A nanobody against the helical face of LuxU

A glutamate sat near the middle of our site, a negative charge on a helical face that also carried leucines, phenylalanines and a methionine. That face belonged to our target, the Vibrio phosphorelay protein LuxU, and the binder was a nanobody of 114 residues.

The target sequence: MAESYLELTKLEQLKVQVGEAMFPTLLGLFKQELNEYREQLVGGDAEQIGRICHAIKGSAPSFGAKPLTQLATEMDLLFKSGRKEELQQQVPQLLEMLSNTEQGVNKLL

The starting nanobody: DVQLQESGGGLVQAGGSLRLSCAASGSISSLNYLGWWRQAPGKEREFVARIAIDGLKFLADSVKGRFTISIDSAENTLALQMNRLKPEDTAVYYCFAFSDRIYWGQGTQVTVSS

The predicted pose of the binder on its target:
Amino acid sequence: MAESYLELTKLEQLKVQVGEAMFPTLLGLFKQELNEYREQLVGGDAEQIGRICHAIKGSAPSFGAKPLTQLATEMDLLFKSGRKEELQQQVPQLLEMLSNTEQGVNKLL
Amino acid sequence: DVQLQESGGGLVQAGGSLRLSCAASGSISSLNYLGWWRQAPGKEREFVARIAIDGLKFLADSVKGRFTISIDSAENTLALQMNRLKPEDTAVYYCFAFSDRIYWGQGTQVTVSS
């Protein structure tokens, strides 16, 4: 079983679709996005956490970031259900997942 | 599939302002990334700005504090407000959209004279 933070077959499909010249730039934009989310999560309230999780759900699948997508989806549901304390309790795990996903992107750049 | 059309380019003196618009053939709010790239003569396209699905904005360092990106859901358009323009901002500006693939507009010329 592959225990990666990025599904490489999905990334190869993306590369074919956008072209080799643009692919590293898209990865760089994704990396910038992940780093920005980590910064904004520090001290963020439930509304900010929810916005970030919703954004991750929208973008991360295209980059093959399955574990990050799953965690963000679960946290987005907690937010939408008004379960603020449980949402806050998941932030350390989300921060770790964002960091690990970013490290995976770095290995491809 | 999505079609993108830029407008609002033109000739402007340094220090001036322009507002670019990008109209989309589908709901622009349903795309993962929306943004602007630019290409000066003889150079590769470079990132200018993007806005994420939740409204978070990202701008290139060279334009921070001068450019603002926004979405007008009622008009189904992406906008780039460009203030304090410099000659080095001269380029063709492309709207782009990303979901499972990248979509480009045709480009609009911005020329900043000194």

Every structure here was a computer model, and every binding outcome was a prediction drawn from such models, with nothing measured. Residues were numbered sequentially along each chain, without an antibody numbering scheme.

That glutamate was the target's Glu33, and at the start it was hydrogen-bonded to the nanobody's Tyr33. The binder's three CDR loops reached across the helices, while its framework residues Trp37, Phe47 and Trp104 covered a patch formed by the target's Met22, Thr25 and Leu29. Each mutant was made from the best design so far, the parent, and compared with it. All replacements were in the binder.

1. We began with p.Tyr33Pro in CDR1. Besides its hydrogen bond, the tyrosine lay against the target's Glu33, Ser59 and Phe63. The mutant ranked lower, and the parent stayed. No reliable binding pose emerged, so there were no new contacts to read. Proline has neither the reach nor the hydroxyl of tyrosine, and it constrains the backbone; any of these could have mattered.

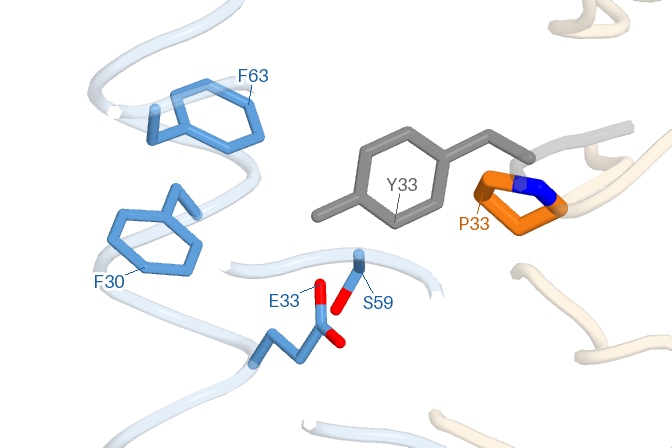
The p.Tyr33Pro replacement, with the old side chain in gray, the new one in orange, and target residues Phe30, Glu33, Ser59 and Phe63 in blue. These views use one predicted model apiece and draw its polar contacts as dashes; only those that persist from model to model count as bonds in the text.

2. Next came p.Tyr33His/p.Leu56Val/p.Phe58Gln. Along with the tyrosine at target Glu33, this changed two CDR2 residues: Leu56, which touched the target's Tyr37 and Arg51, and Phe58, which rested on its Glu33 and Glu36. The combination came out behind in the prediction and was dropped. Its placement on the target was uncertain. All three new side chains were smaller, which may have thinned the packing, but none could be singled out.

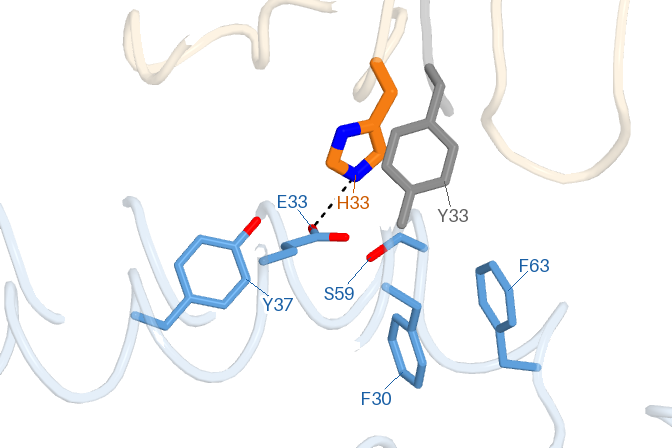
The p.Tyr33His replacement near target residues Phe30, Glu33, Tyr37, Ser59 and Phe63.

3. With p.Tyr33Gln, a flexible amide took the place of the ring that spanned target Glu33, Ser59 and Phe63. This was predicted to destabilize the complex, and we kept the tyrosine. The model offered no trustworthy pose. Glutamine can donate a hydrogen bond to a carboxylate, so that ability alone was apparently insufficient; the broad ring and the placement of its hydroxyl probably counted too.

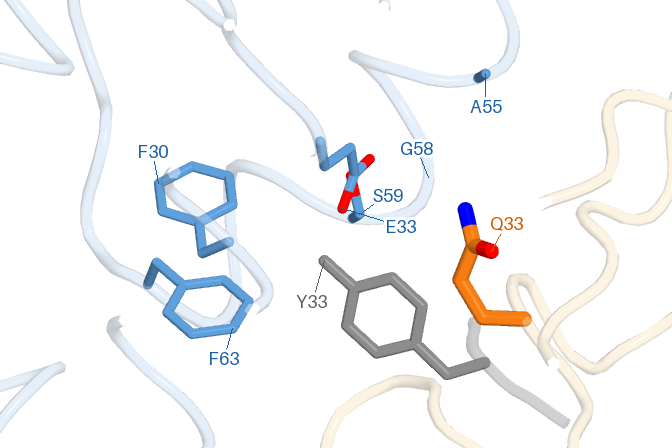
The p.Tyr33Gln replacement among target residues Phe30, Glu33, Ala55, Gly58, Ser59 and Phe63.

4. In CDR3, p.Ile102Leu changed a side chain that leaned on the target's Val18. The mutant ranked about level with the parent, which was retained. Leucine touched the same valine. The two isomers differ only in where they branch, and in this parent either seemed able to supply the hydrophobic contact.

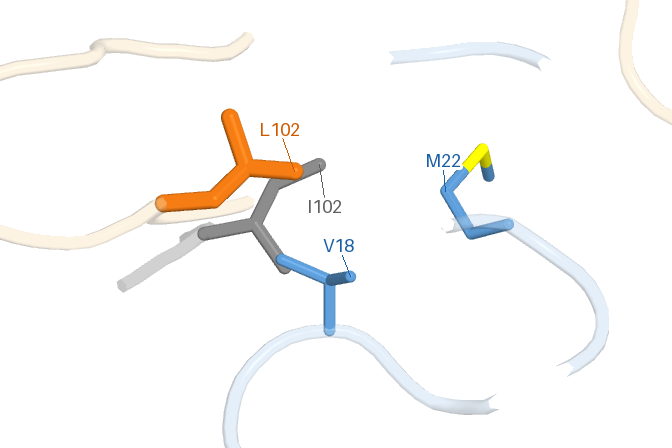
The p.Ile102Leu replacement beside target residues Val18 and Met22.

5. The mutant p.Tyr33His/p.Phe58Tyr/p.Asp100Glu altered both aromatic residues that touched target Glu33, together with a CDR3 aspartate that only grazed target Gln17. It ranked lower and was set aside. No dependable complex was modeled. Histidine is aromatic but shorter than tyrosine and may have fallen short of its partners, although the other two replacements could also have contributed.

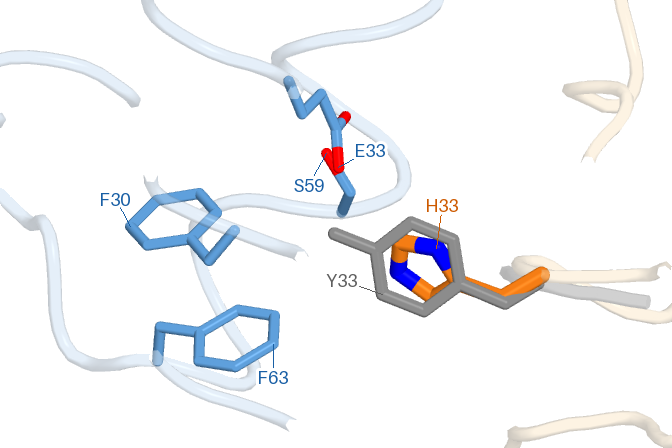
The p.Tyr33His replacement with target residues Phe30, Glu33, Ser59 and Phe63.

6. Then came p.Asn32Gln/p.Tyr33Lys/p.Ile102Ser. In the parent, CDR1's Asn32 hydrogen-bonded to the backbone of target Gly58, Tyr33 engaged target Glu33, and Ile102 touched target Val18. In the prediction this mutant came out behind, so nothing was carried forward. Its pose was unresolved. A lysine facing a glutamate might look attractive, but any charge pairing apparently failed to offset a package that removed both a ring and a hydrophobic contact.

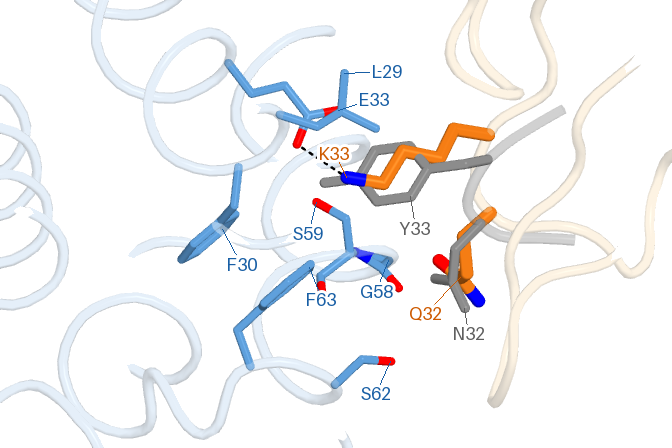
The p.Tyr33Lys and p.Asn32Gln replacements, with target residues including Glu33, Gly58, Ser59, Ser62 and Phe63.

7. Three rings were exchanged in p.Tyr33Ala/p.Phe58Met/p.Phe98Val. The binder's Tyr33 and Phe58 both met target Glu33, while Phe98, in CDR3, nestled among the target's Leu14, Leu26, Ser62 and Phe63. The set was predicted to destabilize the complex, leaving the parent in place. The mutant found no convincing position on the target. Lost aromatic surface was a plausible cause, though the cost could not be divided among the three.

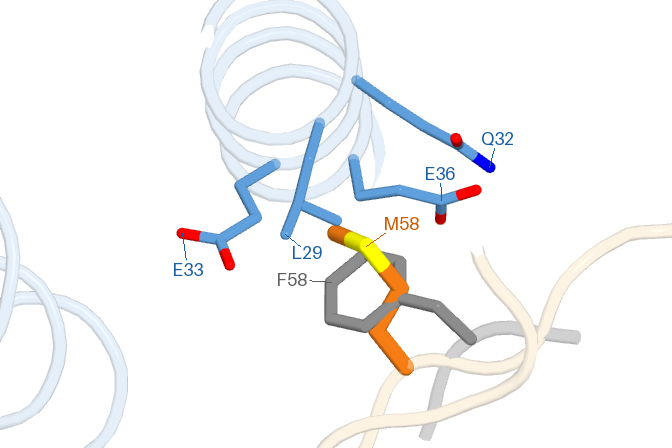
The p.Phe58Met replacement near target residues Leu29, Gln32, Glu33 and Glu36.

8. The replacement p.Arg50Glu reversed a charge in CDR2, where the arginine hydrogen-bonded to the backbone of target Leu29. This mutant ranked far higher and became the parent. The glutamate itself only brushed the target's Leu26 and Leu29, but its neighbors shifted. The binder's Phe47 gained contact with target Thr25, Asp54 with target Tyr37, and Leu56 with target Glu36, which Phe58 let go. Removing a long side chain may have let the surfaces settle together. The contacts did not explain why a negative charge should suit a site so near target Glu33.

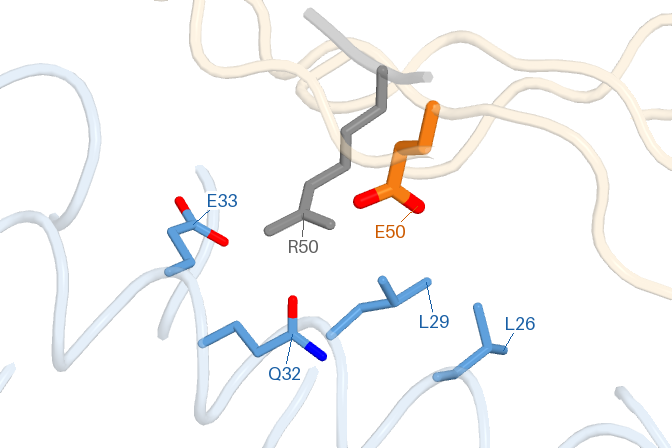
The p.Arg50Glu replacement with target residues Leu26, Leu29, Gln32 and Glu33.

9. On this new parent, p.Leu56Thr changed the CDR2 leucine lying against the target's Glu36 and Tyr37. It came out far behind in the prediction, and leucine stayed. No pose could be assigned with confidence. Threonine is shorter and more polar, and it probably covered the tyrosine ring and the glutamate's carbon chain less well.

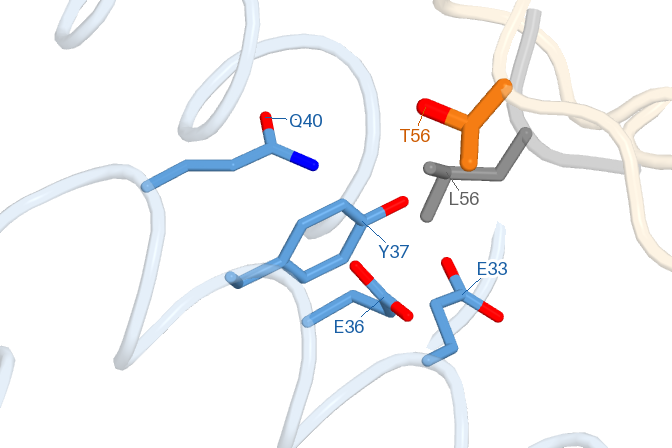
The p.Leu56Thr replacement near target residues Glu33, Glu36, Tyr37 and Gln40.

10. With p.Phe98Trp, we enlarged the CDR3 ring that now touched the target's Leu14, Ser62 and Phe63. The change was predicted to destabilize the complex greatly and was discarded. The binding geometry became uncertain. The likeliest reading was that this hydrophobic recess accommodated a phenyl ring but poorly fitted the wider indole.

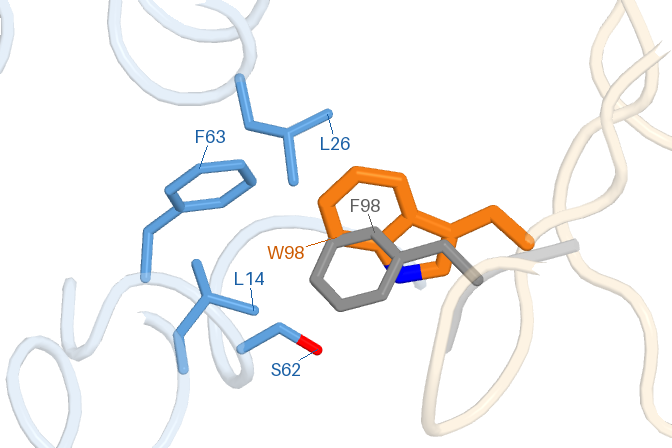
The p.Phe98Trp replacement among target residues Leu14, Leu26, Ser62 and Phe63.

11. Back in CDR1, p.Asn32Tyr replaced an asparagine that hydrogen-bonded to the backbone of target Gly58 and sat against both Gly58 and Ser59. The mutant ranked lower, so the parent stood. Tyrosine still touched the glycine but lost the hydrogen bond and the serine contact. A large, rigid ring perhaps followed this stretch of helix less closely than an amide could.

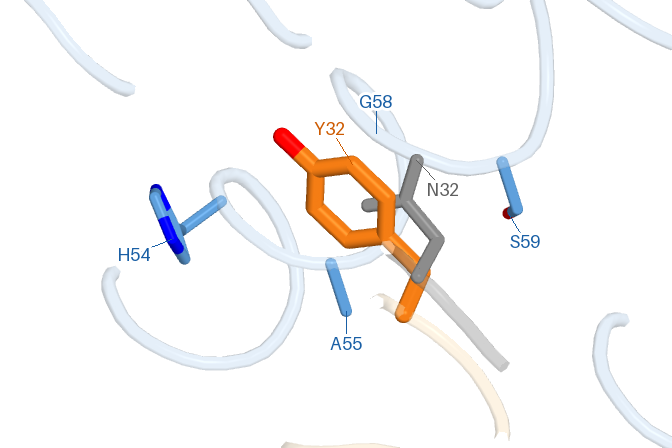
The p.Asn32Tyr replacement beside target residues His54, Ala55, Gly58 and Ser59.

12. The mutant p.Asn32Asp/p.Phe58Leu/p.Arg101Lys involved all three loops. The binder's Asn32 was bonded to target Gly58, its Phe58 now covered the target's Leu29, Gln32 and Glu33, and its Arg101 scarcely reached target Gln17. The result ranked far lower and was not kept. There was no credible pose to inspect. Aspartate lacks the amide's hydrogen-bond donor and leucine lacks the flat ring, so replacements that looked conservative may still have removed useful chemistry.

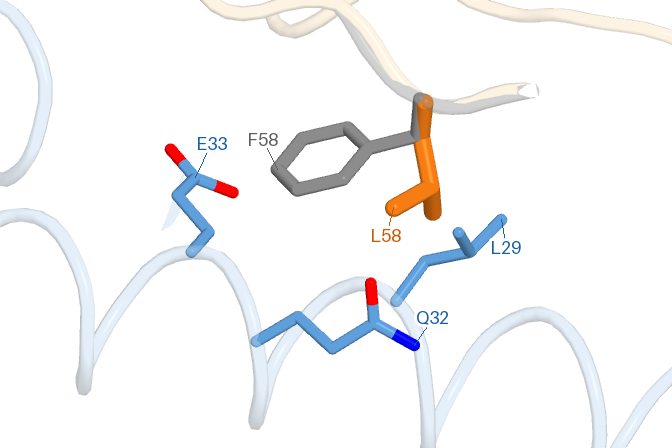
The p.Phe58Leu replacement, with the mutant laid onto the parent's pose, near target residues Leu29, Gln32 and Glu33.

13. In CDR2, p.Asp54Ser changed an aspartate that hydrogen-bonded to target Tyr37 and touched both that ring and target Ala55. This was predicted to stabilize the complex greatly, and the mutant became the parent. Serine kept the bond and the contact with the tyrosine while leaving the alanine, and the binder's Asn32 gained a hydrogen bond to target Ser62. A small neutral group may have done the same job without bringing a negative charge toward the helix bearing the target's Glu33 and Glu36.

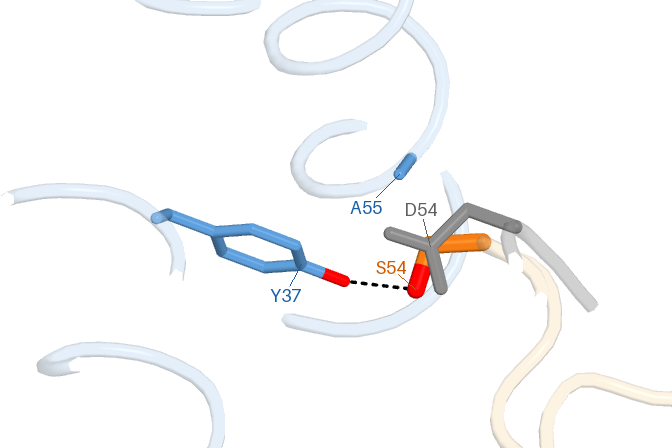
The p.Asp54Ser replacement with target residues Tyr37 and Ala55.

14. Next was p.Ala52Arg/p.Leu56Lys/p.Arg101His. The binder's Ala52, in CDR2, hardly met target Glu33, its Leu56 rested on target Glu36 and Tyr37, and its Arg101 just skimmed target Gln17. The prediction put this mutant far behind, and the parent remained. It could not be placed reliably. Adding positive charges near the glutamates was evidently no guarantee of a gain. Crowding by arginine or loss of the leucine might have been responsible, but neither was isolated.

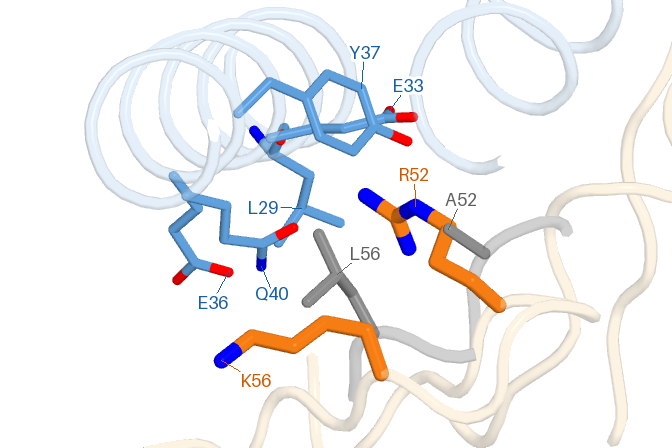
The p.Leu56Lys and p.Ala52Arg replacements near target residues Leu29, Glu33, Glu36, Tyr37 and Gln40.

15. We then had p.Asn32Gln/p.Ala52Leu/p.Ser99Asn. The binder's Asn32 hydrogen-bonded to the target's Gly58 backbone and Ser62, Ala52 sat at the fringe of target Glu33, and Ser99, in CDR3, bonded through its backbone to target Ser62. This mutant came out ahead in the prediction and took over as parent. The new glutamine lay against target Gly58 and Ser59 without the old hydrogen bonds, Leu52 reached target Glu33, and Asn99 preserved the backbone bond. Elsewhere, the binder's Ile102 gained target Leu14, while Ile53 lost target Ala55 and Ser54 lost target Tyr37 altogether. Added packing may have outweighed the lost bonds, but the credit belonged to the three replacements together.

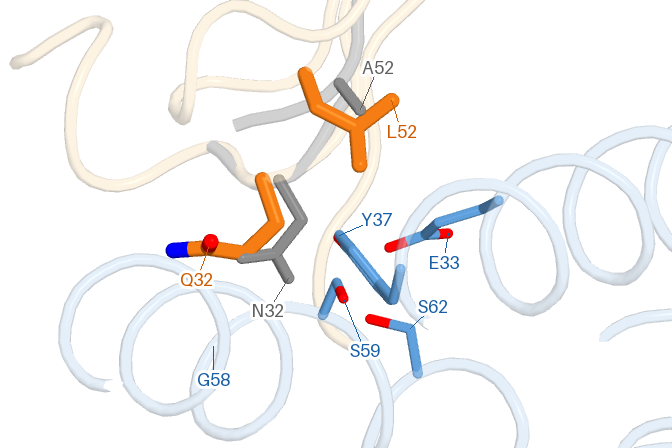
The p.Asn32Gln and p.Ala52Leu replacements with target residues Glu33, Tyr37, Gly58, Ser59 and Ser62.

16. In p.Leu56Thr/p.Phe98Trp/p.Ile102Leu, three earlier replacements met in one mutant. By now the binder's Leu56 touched target Glu33 and Glu36, and Phe98 touched target Leu14, Ser62 and Phe63. Its Ile102 contacted target Leu14, Gln17 and Val18, with a backbone hydrogen bond to Gln17. The mutant ranked far lower and was rejected. Thr56 kept target Glu36 and bonded to Gln40, Trp98 lost target Phe63, and Leu102 retained only target Val18. The binder's Gln32 gained a bond to the target's Ala55 backbone and Glu50 met target Leu29, but Phe96 left target Leu26. The new contacts apparently could not repay the lost packing, consistent with the separate threonine and tryptophan mutants.

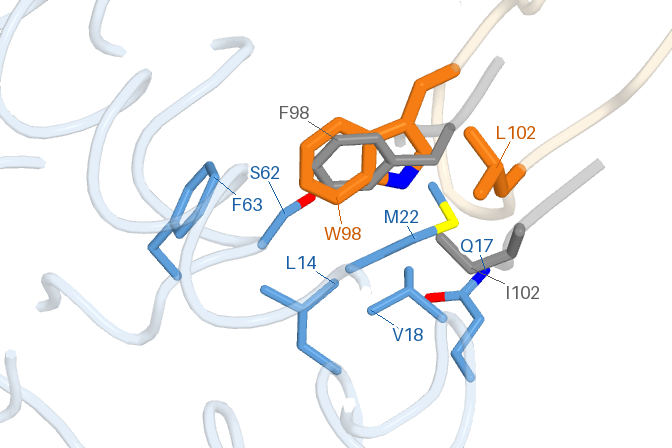
The p.Phe98Trp and p.Ile102Leu replacements among target residues Leu14, Gln17, Val18, Met22, Ser62 and Phe63.

17. The replacement p.Phe98Ile put a branched aliphatic side chain where the ring met target Leu14, Ser62 and Phe63. It was predicted to destabilize the complex severely, and phenylalanine was retained. Isoleucine lost those partners and touched target Leu26 instead. The binder's Glu50 gained target Leu29 and Leu56 traded target Glu33 for Tyr37, while its Gln32 lost target Ser59 and Phe96 lost target Leu26. Taken with the tryptophan result, this suggested that the recess selected for shape as well as hydrophobicity.

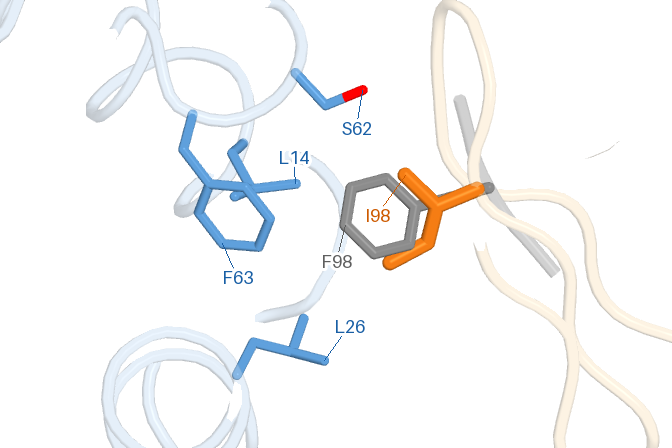
The p.Phe98Ile replacement with target residues Leu14, Leu26, Ser62 and Phe63.

The best design overall was mutant 15, carrying p.Asn32Gln/p.Arg50Glu/p.Ala52Leu/p.Asp54Ser/p.Ser99Asn. It ranked far higher than the starting nanobody, and its interface was modeled with confidence.

Its sequence: DVQLQESGGGLVQAGGSLRLSCAASGSISSLQYLGWWRQAPGKEREFVAEILISGLKFLADSVKGRFTISIDSAENTLALQMNRLKPEDTAVYYCFAFNDRIYWGQGTQVTVSS

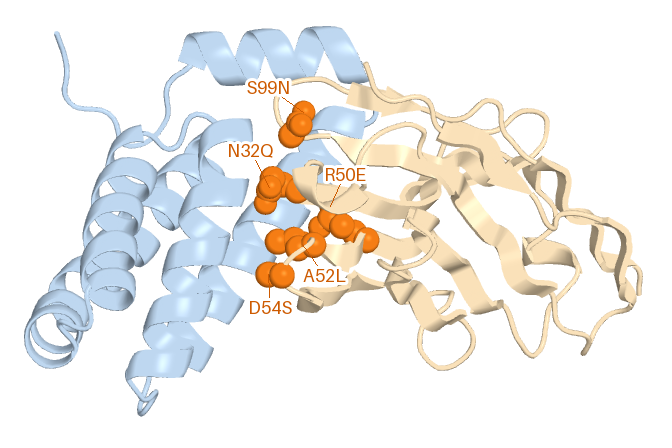
The whole final complex, with the target in pale blue, the binder in pale orange, and side chains that differ from the start as orange spheres.

So what did this target want from a binder? The predictions favored two aromatic anchors: Tyr33, bonding to target Glu33 and lying against Ser59 and Phe63, and Phe98, fitted to the target's Leu14, Ser62 and Phe63. Around them, they favored hydrophobic cover of the acidic helix by the binder's Leu56 and Phe58, joined by Leu52, although the last two were never changed alone. In the final model, the binder's Trp37, Phe47, Phe96 and Trp104, all untested, covered the target's Met22, Thr25, Leu26 and Leu29. The binder's Ile102 lay along target Leu14, Gln17 and Val18, and backbone hydrogen bonds from positions 99 and 102 tied CDR3 to target Ser62 and Gln17.

The largest predicted gains came from shorter side chains in CDR2, glutamate for arginine at binder position 50 and neutral serine for aspartate at 54, while position 32 fared best with an amide. The predictions argued against giving up Tyr33, making Phe98 larger or aliphatic, putting threonine at 56 or tyrosine at 32, and assuming that a positive charge would help simply because a glutamate lay opposite.